Interviewer: The starting design is a 64-residue minibinder against a CarD family transcriptional regulator from Eubacteriales.

The target sequence: MNRNGFDIGEYVSYGINGMCNIEDIRPMQLSQSVEKMMYYILRPESNPKSTIFVPVNNQKLVSKMRELMTKDEINAMLVRMKDRTLEWEKDVRFRTESFHEILNNGVNQDLILMIRCLHRKRQELVQLGKKLPARDSNTLKTAERLVEEEFAHVLHIKCEEVSDYIRDVLDPSA

The starting binder: DYEILEMVELKDLNAFITEDGSLHVDIKPGADPKEVEKLVEAFKDIALRRGLTFIVKQLEPEEQ

Predicted structure:
């Protein structure tokens, strides 16, 4: 759920940058103006050497800042997903655009559907002696990082334990 | 890993726009702090005017 007015120290999801800590909220001066603009200063968990600046008054960018899911929300979402699939799009251009949209929106349900789609396709290709195209492999790695870092944080488990957690809910008979 | 749409390579930093709508400034090791400050402010202003997320990263010596 997106909120207006996030506070310093909160964790948010911010598109492809994933889970970020709001390190500061401060006015910053533009190079050609005496006026200061308020910015969220985000520190991405997966790339802490990067600093992300989001103007507080830019609603398009601020709308990409998403409150983290709760444990109950994660579990309910996983239960609802058991029978859902995302089909592999053969057209490279449409597939690339669709995956970019999913990554940029940061909706965990869509990310997990995409991850499952990519794993299925990778397994098919391995049986033919082939590998995922490099772009799709990078998409898979990015999507896994986004889901794993948020779920690990929220569920209080290690990142490497997240995939087992998801599998235990989605495929309990396994 | 979004593709880079536009790139400017400068002495002290690289500036580029990625497909996700972000303007990145990667500061090179050993960059002049005064020049970096000026350029970062200028690119921040550009990012604001274009409605882009602004991301600044300090490169390690092996990441140039």
């Amino acid at each position: 759920m997106n909120r207006n007015g996030f506070d310093i120290g909160e964790y948010v999801s911010y598109g492809i940058n994933g889970m970020c800590n709001i390190e500061d909220i401060r006015p910053m001066q533009l190079s050609q103006s005496v006026e200061k603009m308020m910015y969220y200063i985000l520190r991405p968990e997966s790339n802490p050497k990067s600093t992300i600046f989001v103007p507080v008054n830019n609603q398009k960018l601020v709308s990409k800042m998403r409150e983290l899911m709760t444990k109950d929300e994660i579990n309910a979402m996983l239960v609802r997903m058991k029978d859902r699939t995302l089909e592999w799009e053969k057209d490279v251009r449409f597939r690339t655009e669709s995956f970019h949209e999913i990554l940029n929106n940061g909706v965990n349900q869509d990310l997990i559907l995409m991850i499952r789609c990519l794993h299925r396709k990778r397994q098919e290709l391995v049986q033919l002696g082939k590998k995922l195209p490099a772009r799709d492999s990078n998409t898979l790695k990015t999507a896994e990082r986004l889901v794993e870092e948020e779920f690990a944080h929220v569920l209080h488990i290690k990142c490497e334990e997240v995939s087992d957690y998801i599998r235990d809910v989605l495929d309990p008979s396994a | 890993d979004y593709e880079i749409l536009e790139m400017v390579e400068l002495k002290d930093l690289n500036a580029f726009i990625t497909e996700d709508g972000s303007l990145h400034v990667d500061i090179k090791p050993g960059a002049d702090p005064k020049e970096v400050e000026k350029l970062v402010e200028a690119f921040k202003d550009i990012a604001l005017r274009r409605g882009l997320t602004f991301i600044v990263k300090q490169l390690e010596p092996e990441e140039q």

How does it sit?

Designer: Every structure and outcome here is computed, not measured. The binder's fourth strand pairs with a target strand, F54 and V56 making backbone hydrogen bonds to target F53 and T51. Along it, binder T53 meets target Y14, I55 meets target I52, and K57 meets target S50. The binder's helix rests K44 on target M28 and Y39, and L48 on target L30 and P55. Binder loops reach target I16, K49, H100 and R135.

Interviewer: The first step is E41R+I55V+E63Q. Binder E41 grazes target S31, I55 rests on target I52, and E63 has no lasting contact. Is the variant expected to keep, gain or lose binding?

Designer: It is likely to lose a great deal, so the start remains the incumbent, our best design so far. No reliable bound arrangement emerges. The shorter valine may cover target I52 poorly, but the three replacements cannot be separated.

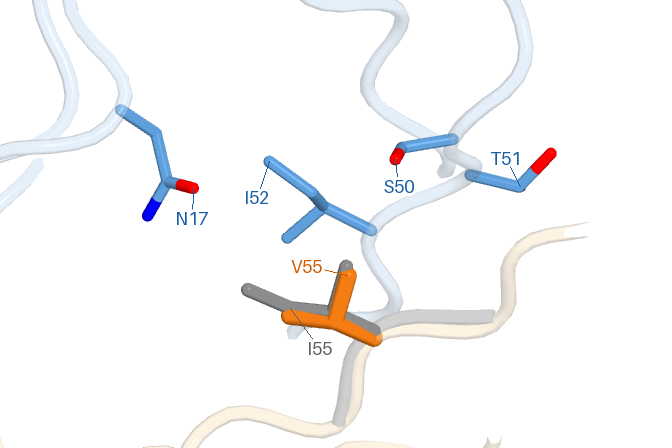
I55V near target N17, S50, T51 and I52, with the old side chain gray, the new one orange and target residues blue. Dashes in these pictures mark polar contacts in a single prediction; some don't hold up in repeat predictions, and the text doesn't count them.

Interviewer: Binder D45, in the helix, brushes target L30 and S31. What happens to binding with D45L?

Designer: It likely stays put, and the incumbent stands. Leucine settles against target L30, a natural nonpolar partner, but binder K44 loses target M28. The two changes may offset each other.

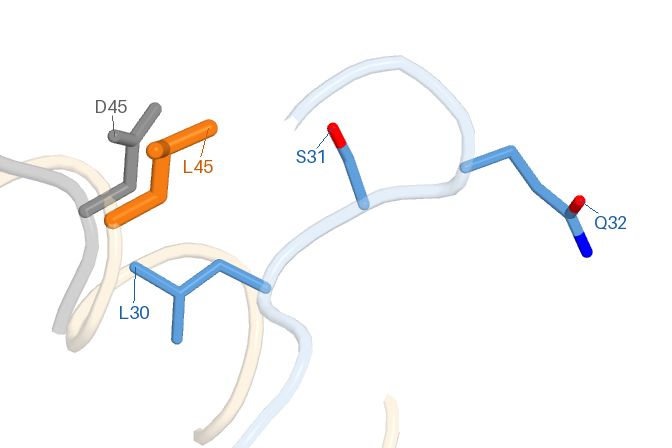
D45L beside target L30, S31 and Q32.

Interviewer: Binder T53, on the pairing strand, lies against target Y14 and hydrogen-bonds to it. Would T53I make the binder better?

Designer: Probably not; it looks far worse and is dropped. The binder can no longer be placed with confidence. Isoleucine keeps threonine's branching but is larger and lacks the hydroxyl, suggesting that this spot needs the hydrogen bond, the small size, or both.

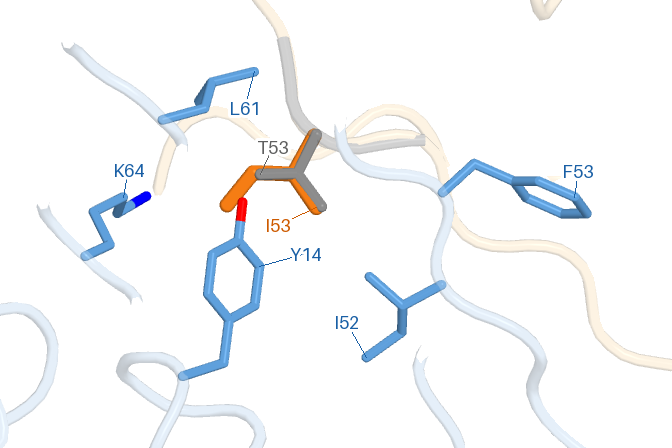
T53I laid onto the earlier design's pose, with target Y14, I52, F53, L61 and K64.

Interviewer: Binder G51 sits in a loop, just within reach of target N58 and L61. With G51H, would binding get stronger?

Designer: No, predicted binding stays about the same, so glycine remains. Histidine hydrogen-bonds to target N58, but such a bond may only repay the cost of displacing water.

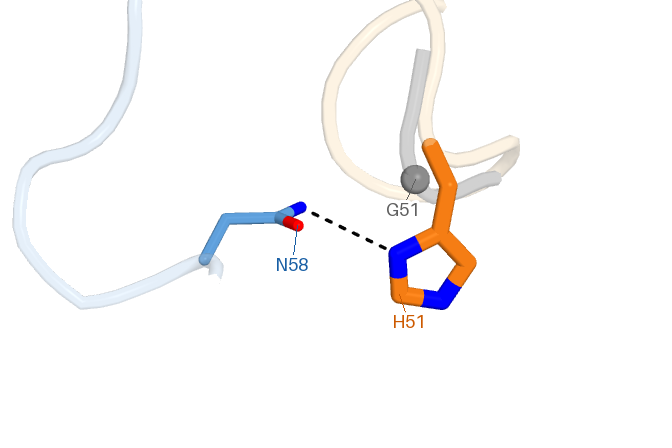
G51H beside target N58.

Interviewer: Next is Y2F+A42Y+V56R. Binder loop residue Y2 leans on target I16 and H100, hydrogen-bonding to the latter's backbone. Binder A42 skims target S31, while V56 pairs with target T51 and touches target F53. Should we expect binding to hold, rise or fall?

Designer: It is likely to fall, and the incumbent stays. Binder F2 adds target L103 and N104 but lacks the hydroxyl for that hydrogen bond. Binder Y42 and R56 keep their predecessors' contacts, while K44 loses target M28. The missing bond or arginine's lower strand preference could matter, though neither is isolated.

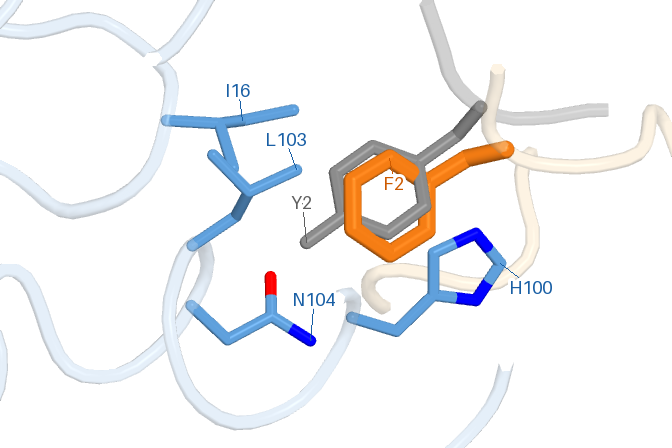
Y2F among target I16, H100, L103 and N104.

Interviewer: Binder E19, in a loop, only grazes target H100 and R135. What happens to binding in the E19D variant?

Designer: It likely goes up, making this the incumbent. Aspartate lies against target H100 and hydrogen-bonds to it. Binder D20 gains a backbone hydrogen bond to target K64, although Y2 stops leaning on target H100. Since the charge is unchanged, the shorter side chain probably positions its carboxylate better.

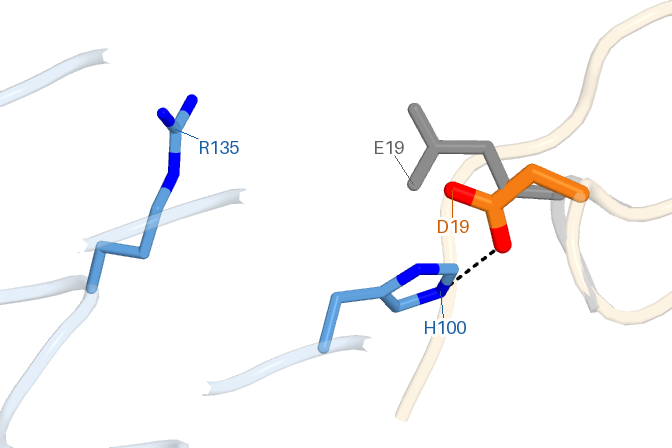
E19D with target H100 and R135.

Interviewer: Binder D20 touches target I16 and has that backbone bond to target K64. Would D20Y make the binder better?

Designer: Probably, yes, and it joins E19D in the incumbent. Tyrosine spreads across target I16, H100, L103 and N104. A broad ring plausibly covers this partly nonpolar patch better than a small charged group can.

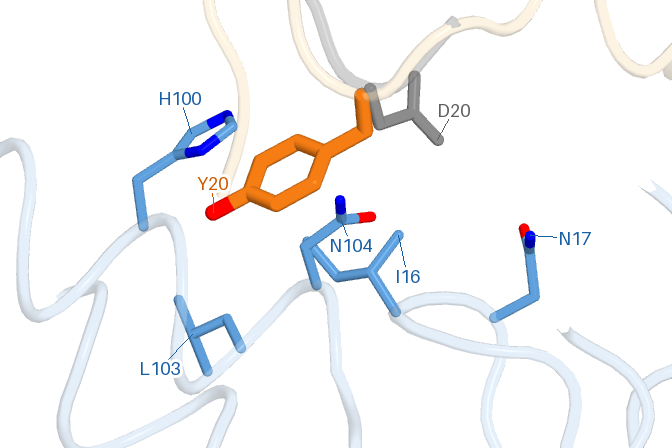
D20Y with target I16, N17, H100, L103 and N104.

Interviewer: Binder Y20 covers that patch, I55 meets target I52, and loop residue E60 forms a salt bridge with target K49. If the binder carried Y20S+I55L+E60Q, would binding get stronger?

Designer: No, it is predicted to weaken sharply, so none is kept. There is no trustworthy pose to inspect. Serine removes the ring that just helped, leucine reshapes a strand contact, and glutamine removes a charge; any could contribute.

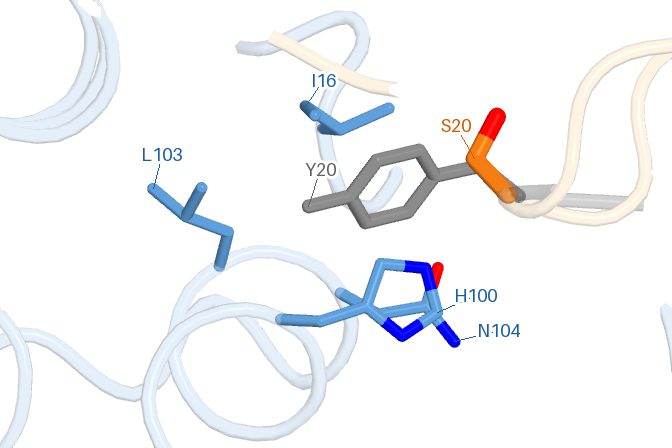
Y20S with target I16, H100, L103 and N104.

Interviewer: Consider K44V+F54W+E60Y. Binder K44 lies on target M28 and Y39 and bonds to the backbone of target Q29. Binder F54 pairs with and rests on target F53, and E60 bridges to target K49. Is binding expected to be kept, gained or lost?

Designer: Likely lost, by a wide margin, leaving the incumbent in place. Again the binding mode is uncertain. Tryptophan might crowd the paired strands, and valine suits helices poorly, but this step cannot single out a cause.

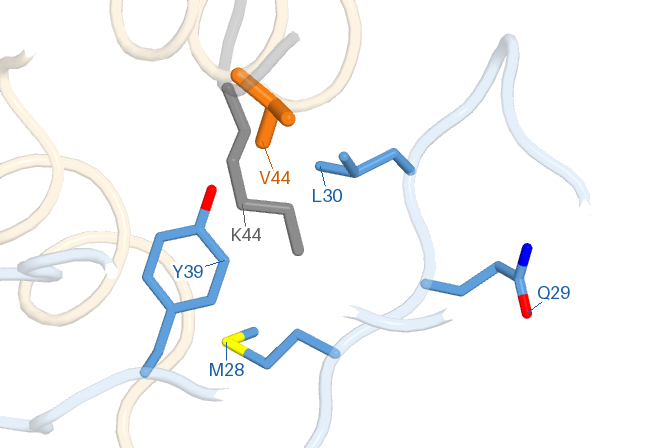
K44V laid onto the earlier design's pose, with target M28, Q29, L30 and Y39.

Interviewer: In the incumbent's helix, E41 rests on target S31. What happens to binding with E41K?

Designer: It likely stays put, so the replacement is set aside. Lysine keeps the contact with target S31, while binder K44 loses target M28. The neutral serine seems to accept a neighbor of either charge.

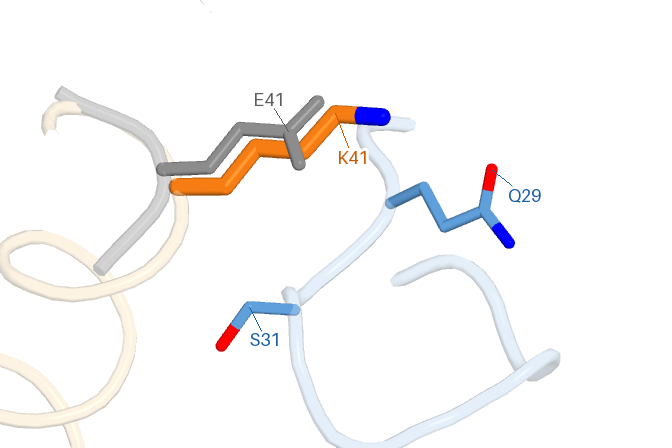
E41K near target Q29 and S31.

Interviewer: Binder Q58, on the fourth strand, hardly reaches target K49. Would Q58W improve the binder?

Designer: Probably not; it looks unchanged, and glutamine stays. Tryptophan also only grazes target K49, although binder D45 now meets target S31. The extra bulk presumably has little to cover.

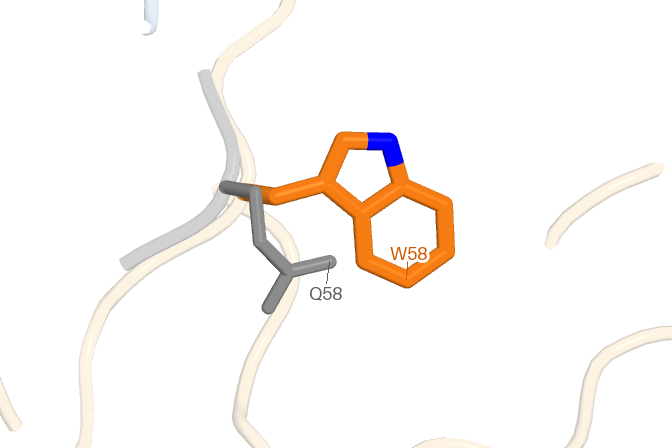
Q58W, with no target residue close enough to be drawn.

Interviewer: At the binder's tip, D1 lightly touches target I16, N138, T142 and R145. Would D1M strengthen binding?

Designer: No, modelled binding is about the same, and the incumbent holds. Methionine rests on target N138, but a contact from a potentially mobile chain end may be worth little.

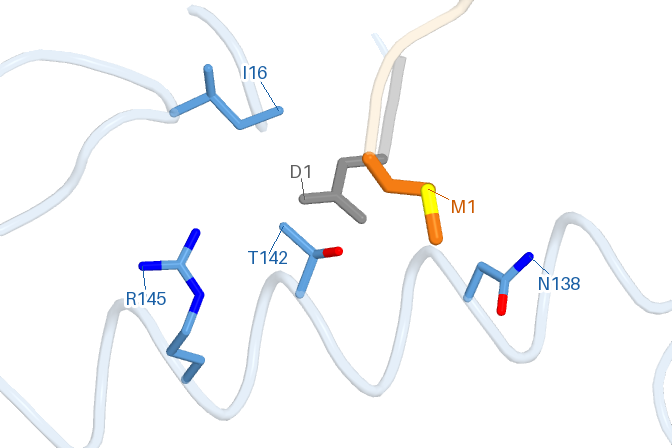
D1M with target I16, N138, T142 and R145.

Interviewer: Helix residue A42 has no persistent target contact in the incumbent. Is A42Y alone expected to keep, gain or lose binding?

Designer: Likely to keep it, without displacing the incumbent. The ring merely skims target S31. That points toward Y2F or V56R in the earlier combined loss, although the surrounding design has since changed.

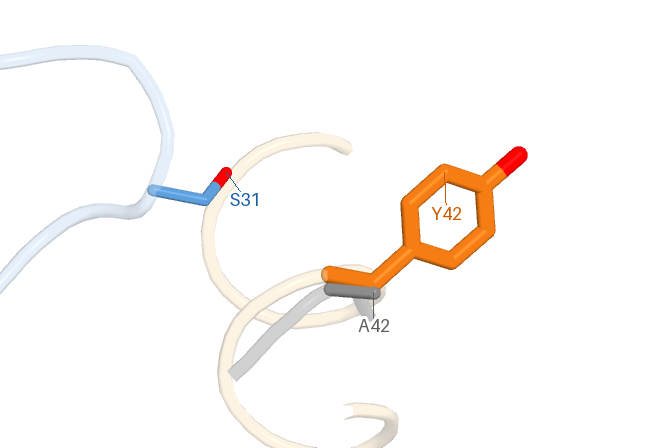
A42Y near target S31.

Interviewer: Binder K44 still contacts target M28, Y39 and the backbone of Q29. What happens to binding with K44L?

Designer: It likely stays level, so leucine is not adopted. It gives up the hydrogen bond but touches target M28, L30 and Y39. Nonpolar contact may compensate, or this side chain may simply contribute little.

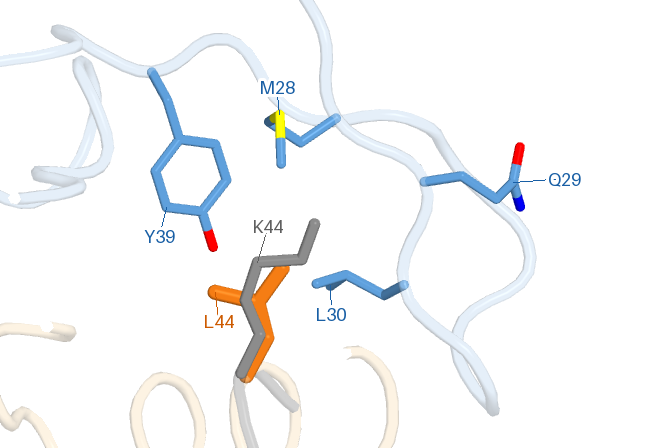
K44L among target M28, Q29, L30 and Y39.

Interviewer: Back to binder G51, which brushes target N58 and L61. Would G51P make the binder better?

Designer: Probably not; it looks unchanged and is not carried forward. Proline fits against target N58, K60 and L61, and binder D1 gains target N138, but binder E60 loses its salt bridge to target K49. As with histidine, added contact here brings no evident benefit.

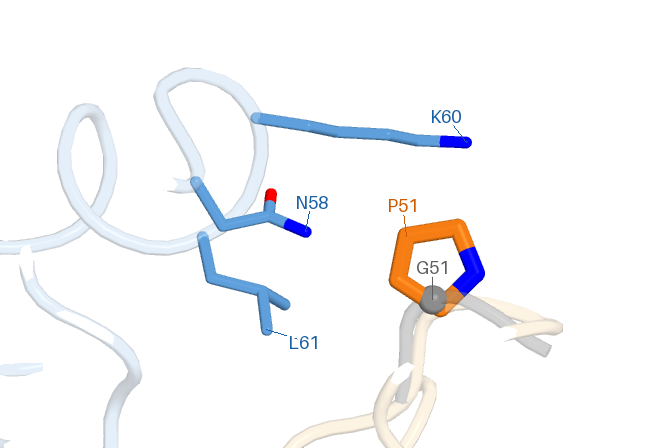
G51P with target N58, K60 and L61.

Interviewer: Binder loop residue L10 has no regular target partner, Y20 covers the patch around target I16, and D45 grazes target L30, S31 and Q32. With L10G+Y20F+D45L, would binding get stronger?

Designer: No, it is expected to stay about the same, and the incumbent remains. Phenylalanine keeps target I16, H100, L103 and N104, suggesting that the ring matters more than the hydroxyl. Binder L45 again meets target L30, and G10 stays uninvolved.

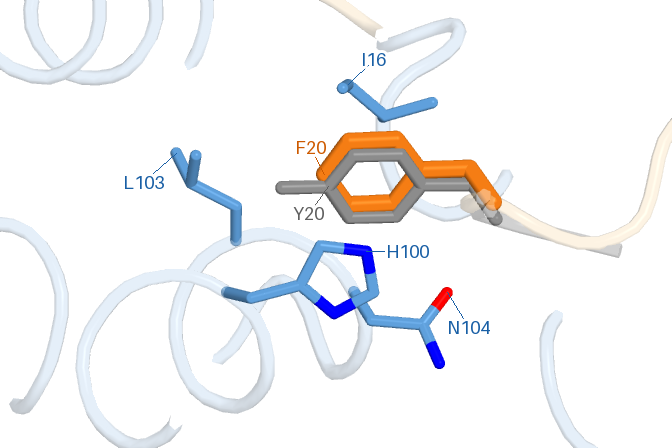
Y20F with target I16, H100, L103 and N104.

Interviewer: Take E41K+K44G+E60T. Binder E41 touches target S31, K44 engages target M28, Q29 and Y39, and E60 bridges to target K49. Is this variant expected to keep, gain or lose binding?

Designer: Likely to gain, and all three replacements enter the incumbent. Binder K41 reaches target Q29 as well as S31, G44 only brushes target L30, and T60 touches target K49 without a salt bridge. Binder D45 gains target S31, while L48 loses target L30. These contacts do not readily explain the gain. E41K alone looks neutral and the others are not isolated, so the credit belongs to the combination.

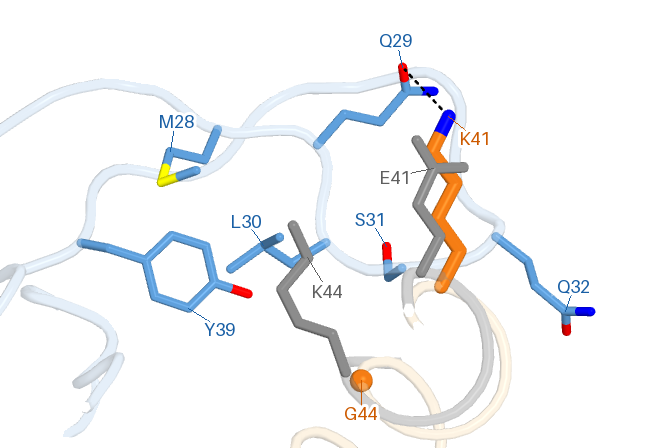
E41K and K44G with target M28, Q29, L30, S31, Q32 and Y39.

Interviewer: Which design comes out best overall?

Designer: The one carrying E19D+D20Y+E41K+K44G+E60T. It is predicted to be far better than the start, with a confidently modelled interface.

Its sequence: DYEILEMVELKDLNAFITDYGSLHVDIKPGADPKEVEKLVKAFGDIALRRGLTFIVKQLTPEEQ

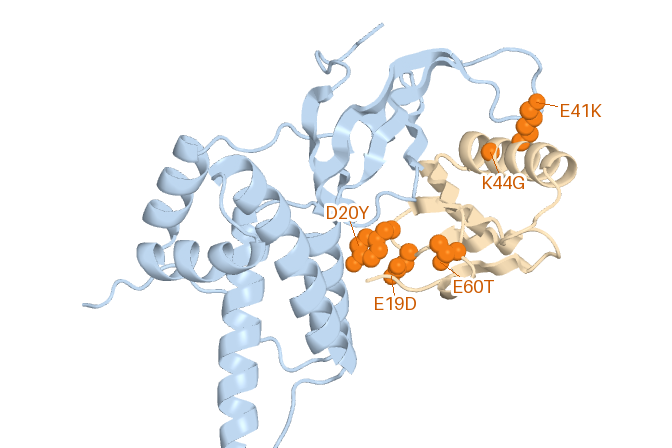
The whole final complex, with the target pale blue, the binder pale orange and side chains that differ from the start as orange spheres.

Interviewer: What does this target want from a binder?

Designer: The predictions favor a strand that pairs with target T51 and F53, carrying nonpolar side chains like binder F54, I55 and V56. Beside them, they favor threonine at binder position 53, small and able to hydrogen-bond to target Y14. In the binder's loop, they favor a short aspartate at 19 for target H100 and an aromatic ring at 20 over target I16, H100, L103 and N104.

On the helix, binder L48 supplies nonpolar contact with target M37 and P55. Binder K41, G44 and T60 are favored as a set, so neither a long side chain at 44 nor the salt bridge at 60 appears essential.

The clearest thing to avoid is isoleucine at binder position 53. Replacements at 54 through 56 also deserve caution: every variant containing one is predicted to be worse, though always alongside other changes. Extra bulk or nonpolar surface at binder positions 1, 42, 45, 51 and 58 looks tolerated but brings no predicted gain.